# Mutations in a minibinder against a ribonuclease P protein

Target, the ribonuclease P protein component of an Opitutae bacterium: MRLRKSWEFKSVKKKGVKHMGSNFWLQIAFDNEDKQIPKLGIITSRRFGNAVNRNKSKRLIREIFRKNIKSFPMGSKSVFIPKPKMLLKSFKSIEREILAAVSNTISK

Starting minibinder, 75 residues: MSFEEEFEERKEEVTDFLLFYALDEEGSYSESEMREDVYDLAQDMFDKLYPEFEPNSSDLSEVANRVVELYKEQQ

The site spanned a sheet face carrying target W25, Q27, I43, V79 and I81, bordered by target S45 and basic residues including K18, R46, R47 and K83. The binder met it with helix 1, helix 2 and the loop between them. All structures and outcomes here were predicted computationally, and none was tested by experiment. Each round mutated the baseline, meaning the best binder up to that point.

## Round 1: E25I + Y29D + L49Y

The E25I + Y29D + L49Y change seemed to hurt predicted binding badly. In the baseline, binder E25 in helix 1 formed a salt bridge with target R47, loop residue Y29 lay against the same arginine, and L49 in helix 2 rested on target Q27 and V79. The variant had no reliable pose. A lost charge pair and crowding by the larger tyrosine were both possible causes.

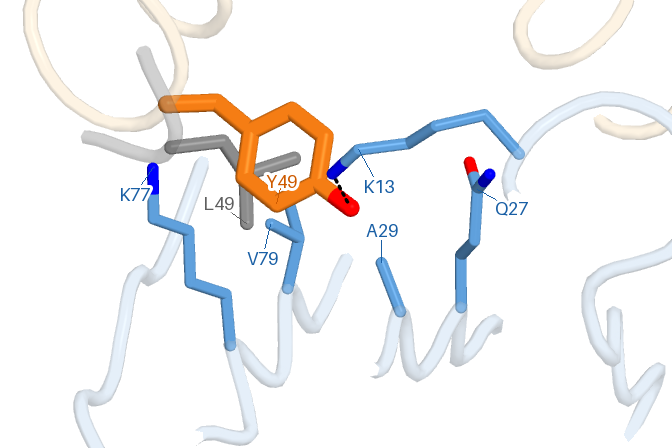
L49Y near target Q27 and V79, with the old side chain gray, the new one orange and target residues blue. Here and below, any dashes link polar atoms that lie close in one sampled model; the description keeps to bonds found in a majority of the models.

## Round 2: E13Q + F17V + M45Y

Under E13Q + F17V + M45Y, interaction with the target was predicted to be disfavoured. Binder F17 in helix 1 had covered target K18, W25, Q27 and I81, whereas binder E13 and M45 only grazed the surface. Valine may have been too small to replace the ring, but the uncertain pose left the cause open.

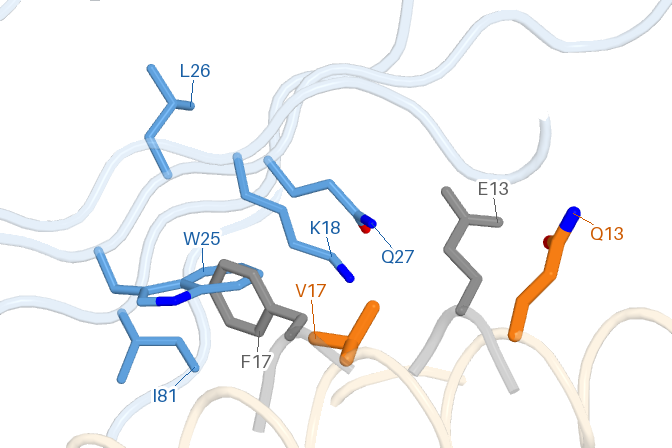
F17V and E13Q beside target K18, W25, Q27 and I81.

## Round 3: M45Q

The M45Q variant was expected to bind far less tightly than the baseline. Binder M45 in helix 2 made only marginal contact with target Q27 and I43, yet glutamine left the binder without a dependable placement. Those contacts did not explain so large a loss. The nonpolar methionine may have supported the binder's own packing.

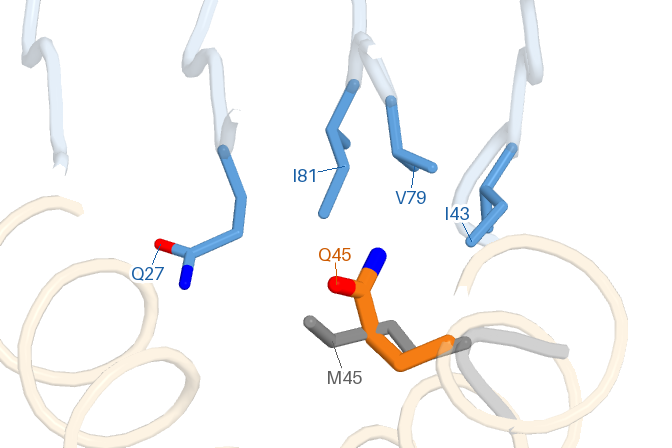
M45Q overlaid on the baseline pose, near target Q27 and I43.

## Round 4: E26R

With E26R, predicted binding was comparable to the baseline's. This loop position lost its salt bridge to target K85, and the arginine found no lasting partner, while binder E25 gained contact with target W25. The bridge appeared dispensable or compensated for, and the mutation was not kept.

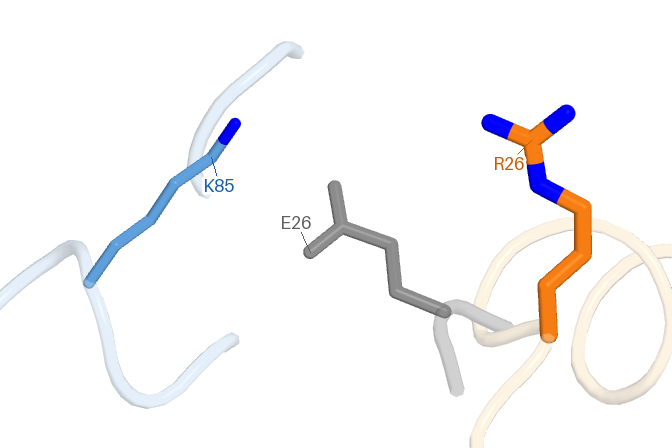
E26R beside target K85.

## Round 5: E12Q

Were E12Q adopted, the target was predicted to be held about equally tightly. Neither side chain at this helix 1 position touched the target consistently, which probably explained the indifference. The starting design remained the baseline.

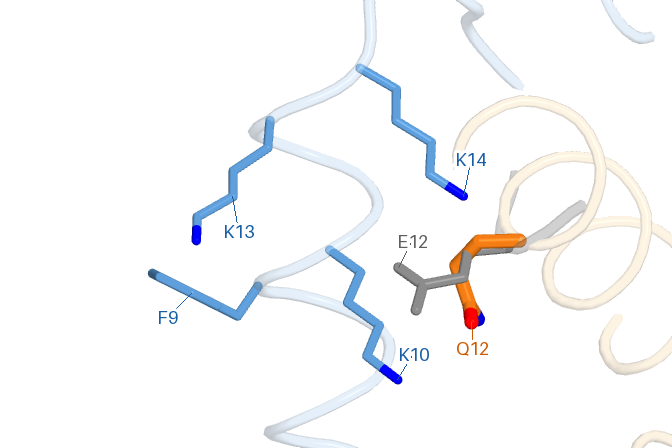
E12Q with target F9, K10, K13 and K14.

## Round 6: F17W + E25D + L41F

The F17W + E25D + L41F change appeared to do severe harm to modelled binding. It enlarged binder F17 over the sheet, enlarged L41 of helix 2 beside target S45, and shortened the acid that reached target R47. No trustworthy complex emerged, perhaps because the larger rings did not fit.

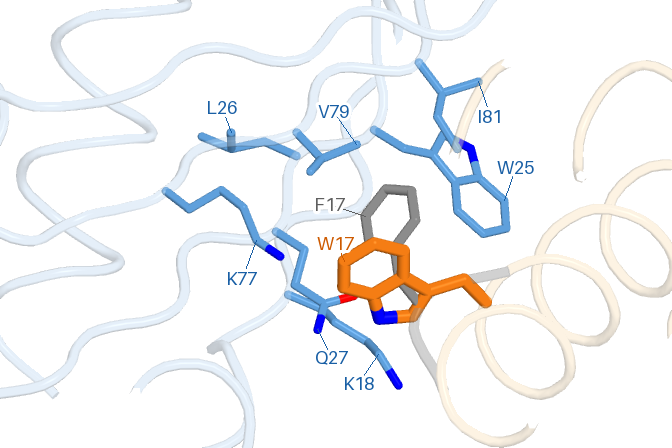
F17W among target K18, W25, Q27 and I81.

## Round 7: D24M + E25Y + E33Q

Under D24M + E25Y + E33Q, the computed interaction was disfavoured. Binder D24 in helix 1 had touched target M20, hydrogen-bonded to target W25 and paired with target K83. Binder E25 and, in helix 2, E33 had both paired with target R47. The pose became uncertain, plausibly because the mutations removed acids facing a basic rim.

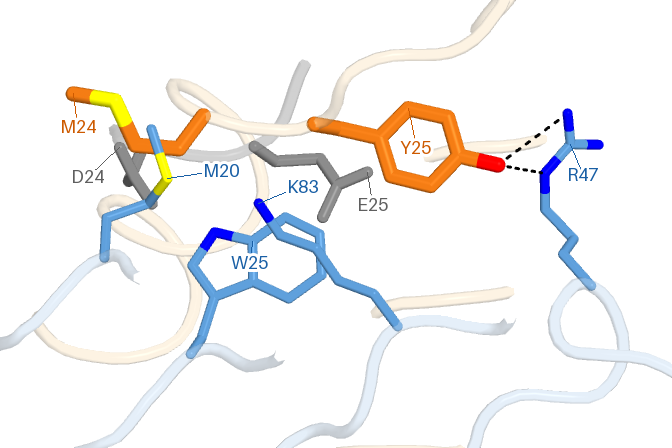
D24M and E25Y near target M20, W25, R47 and K83.

## Round 8: E13D + D16N + F17H

The E13D + D16N + F17H variant was expected to bind much less tightly than the baseline. Binder E13 and D16 had merely brushed target Q27 and K18, respectively. Suspicion therefore fell on the smaller, more polar ring at position 17, although the variant could not be placed reliably and the mutations were not separated.

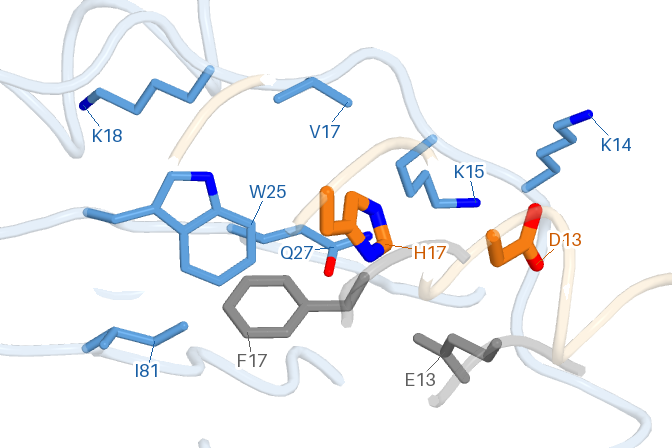
F17H and E13D with target K18, W25, Q27 and I81.

## Round 9: F17Y + D24K + L49N

With F17Y + D24K + L49N, predicted binding was far poorer. No dependable pose was found. Lysine replaced the acid paired with target K83, inviting repulsion, while the other mutations brought polar groups to largely nonpolar contacts on the sheet. Any of these could have contributed.

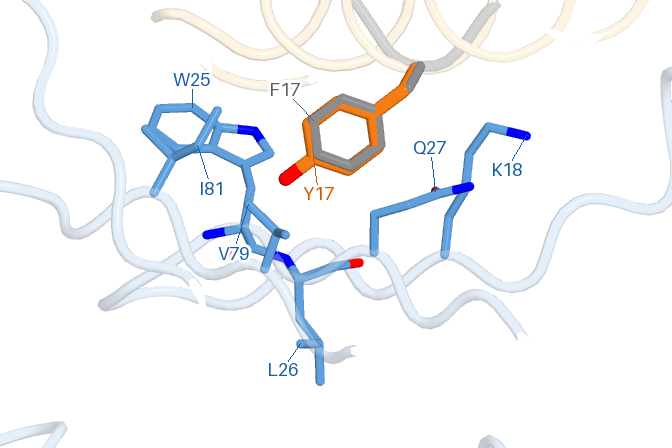
F17Y overlaid on the baseline pose, near target W25, Q27 and I81.

## Round 10: E9L + D24E + L41E

Were E9L + D24E + L41E adopted, the target was predicted to be held more weakly. Binder E9 in helix 1 had no stable partner. Lengthening binder D24 may have disturbed its bonds to target W25 and K83, and a charge may have suited the packed L41 site poorly. The pose was too uncertain to tell.

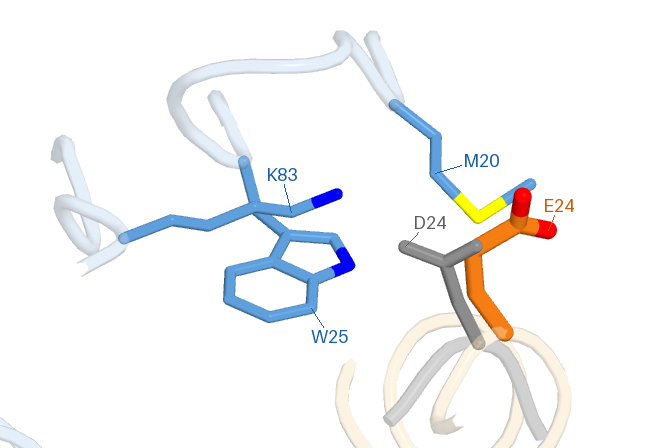
D24E overlaid on the baseline pose, with target M20, W25 and K83.

## Round 11: Y21M

The Y21M change seemed to help predicted binding. Methionine at this helix 1 position kept the contact with target W25 but gave up the tyrosine's hydrogen bond to target S45. Binder D37 in helix 2 newly settled against target S45 and R46 and hydrogen-bonded to the R46 backbone, suggesting that removing the ring allowed a closer fit. This variant became the baseline.

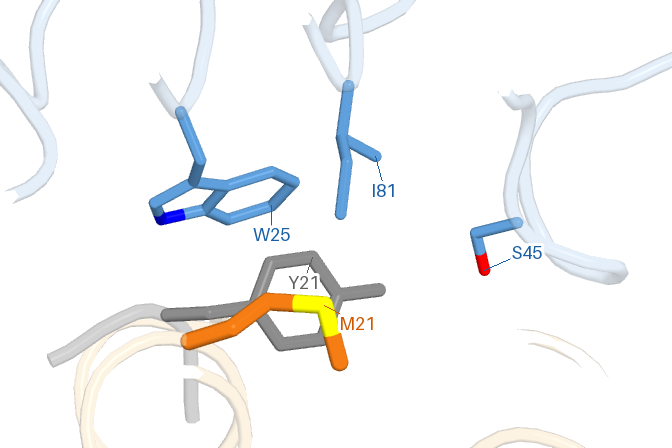
Y21M beside target W25, S45 and I81.

## Round 12: E36Q + D37Q + L49E

Under E36Q + D37Q + L49E, the modelled interaction was strongly disfavoured. Binder E36 in helix 2 had formed a salt bridge with target R46, D37 had held target S45 and R46, and L49 had lain among target Q27, A29, K77 and V79. Neutralising the acids and charging a packed position could each have contributed to the loss of a reliable pose.

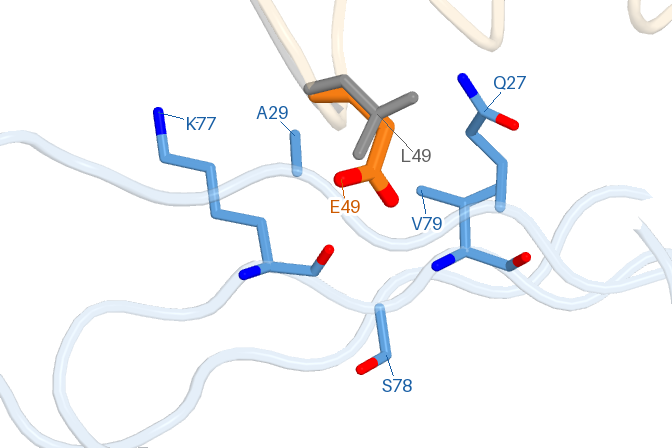
L49E overlaid on the baseline pose, near target Q27, A29, K77 and V79.

## Round 13: E13D

The E13D variant was expected to bind less tightly than the baseline. The shorter acid in helix 1 exchanged a glancing contact with target K14 for one with target K15, and binder M45 lost its contact with target Q27. The cost may thus have been indirect.

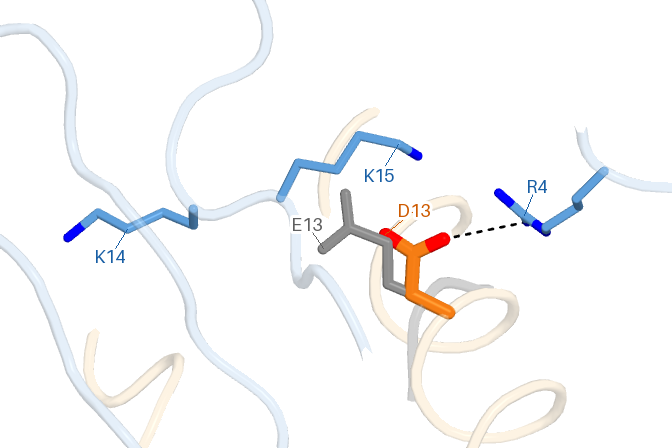
E13D with target R4, K14 and K15.

## Round 14: E25Y

With E25Y, predicted binding was about unchanged. The salt bridge to target R47 gave way to packing of the tyrosine against target W25 and R47, apparently an even trade. The mutation was not carried forward.

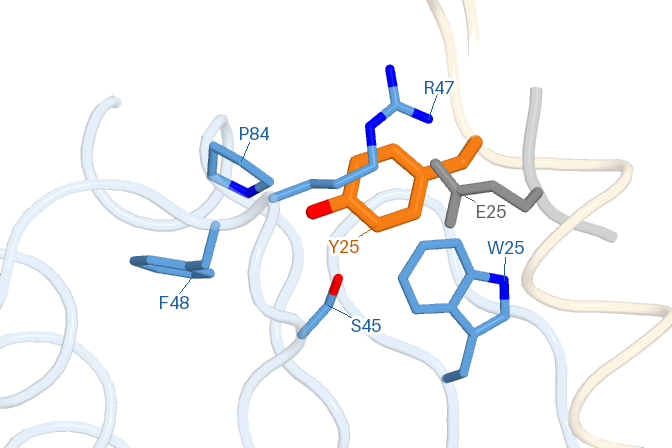
E25Y near target W25 and R47.

## Round 15: F20Y + E36F + L49E

Were F20Y + E36F + L49E adopted, the target was predicted to be held far more weakly. Binder F20 in helix 1 had only skimmed target K18, while the other mutations removed the acid paired with target R46 and the leucine on the sheet. As in round 12, which also altered positions 36 and 49, no credible pose resulted, and neither position could be blamed alone.

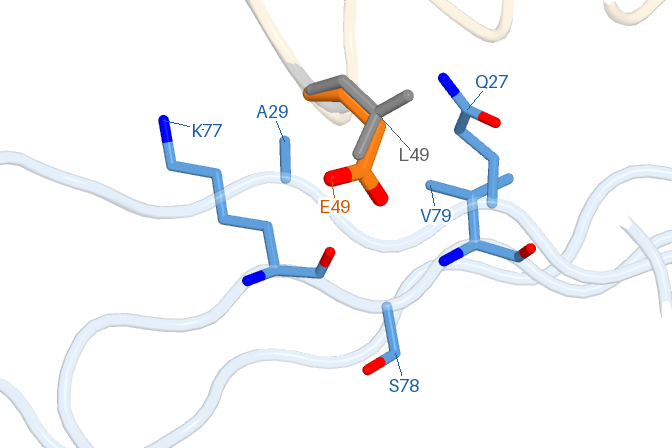
L49E overlaid on the baseline pose, beside target Q27, K77 and V79.

## Round 16: M21Y + D37E + K48E

The M21Y + D37E + K48E change seemed to help predicted binding greatly. The binder took a different pose. In helix 2, K48 had lain against target G41, I43 and V79, whereas E48 kept the I43 contact and formed salt bridges with target K58 and R62. The restored binder Y21 rested on target W25 and I81. Binder E37 retained the hydrogen bond to target S45 but lost the aspartate's other contacts.

Charge reversal beside a basic target helix was a plausible source of the gain, although no variant isolated it. All three mutations entered the baseline.

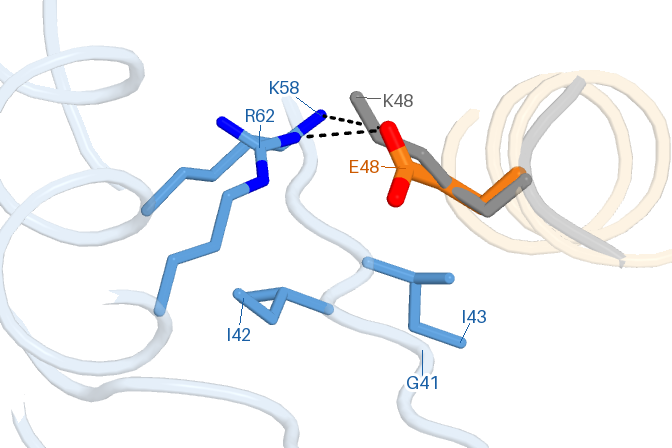
K48E with target I43, K58 and R62, the old binder overlaid on the new pose.

## Round 17: F20Y + M45W + L49Q

Under F20Y + M45W + L49Q, the computed interaction was heavily disfavoured. In the baseline, binder F20 now leaned on target K18 and M45 on target I43, while L49 lightly touched target L40, G41 and V79. Added bulk or polarity may have spoiled this fit, but there was no reliable pose to inspect.

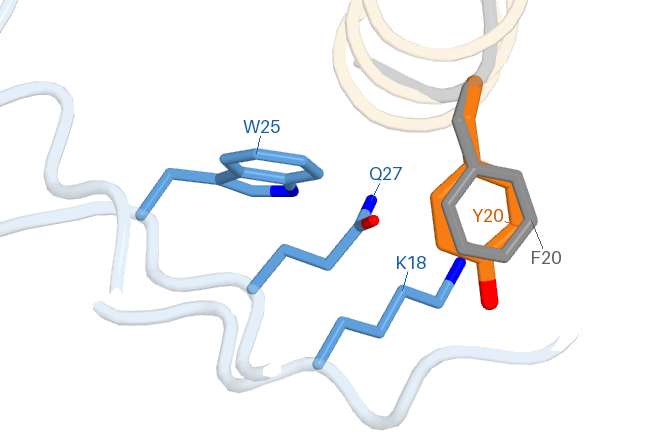
F20Y overlaid on the baseline pose, near target K18, W25 and Q27.

## Round 18: E25L + E37M + E48P

The E25L + E37M + E48P variant was expected to bind far less tightly than the baseline. It removed the acids that engaged target K83, S45, K58 and R62, and proline probably distorted helix 2 as well. The binder could not be placed with confidence.

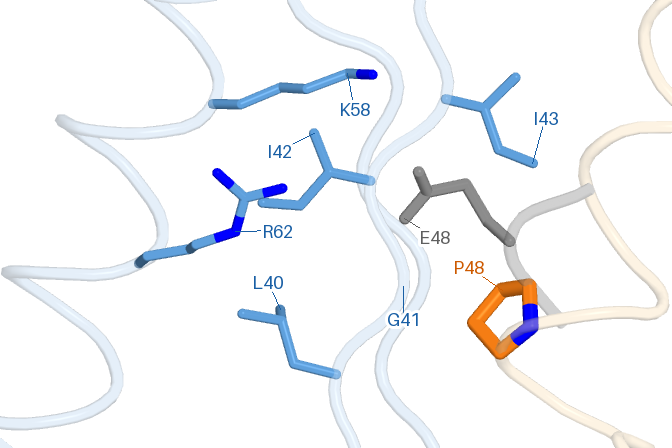
E48P beside target I43, K58 and R62.

## The design carrying D37E + K48E

The best design came from round 16 and was predicted to bind far better than the start, with a confidently modelled interface. Because position 21 had reverted to tyrosine, its only net mutations were D37E + K48E.

Final sequence: MSFEEEFEERKEEVTDFLLFYALDEEGSYSESEMREEVYDLAQDMFDELYPEFEPNSSDLSEVANRVVELYKEQQ

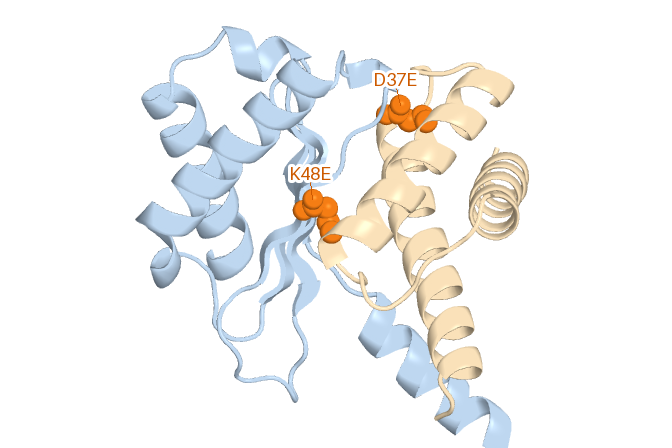
The whole final complex, target pale blue and binder pale orange, with the side chains changed by D37E and K48E as orange spheres.

## What the target wanted from a binder

The predictions favoured a nonpolar centre surrounded by acids. On helix 1, aromatic F17 and Y21 covered the sheet around target W25, and F20 lay against target K18. On helix 2, aliphatic L41 and M45 covered target I43.

Around this centre, binder D24 paired with target K18, E25 with target K83, E33 with target R47, D40 with target R46, D44 with target K58, and E48 with target K58 and R62. Binder E37 supplied a hydrogen bond to target S45. Before the pose changed, positions 12, 25 and 26 each tolerated a substitution, and methionine outperformed tyrosine at position 21.

Single mutations argued against a polar glutamine at binder position 45 and a shorter acid at position 13, even though both positions had looked peripheral. Every variant that replaced binder F17, D24, L41 or L49 also fared worse, though always in combination with other mutations. The predictions therefore favoured keeping those residues, avoiding extra bulk or polarity over the sheet, and not stripping several acids from the surface facing the target's basic rim.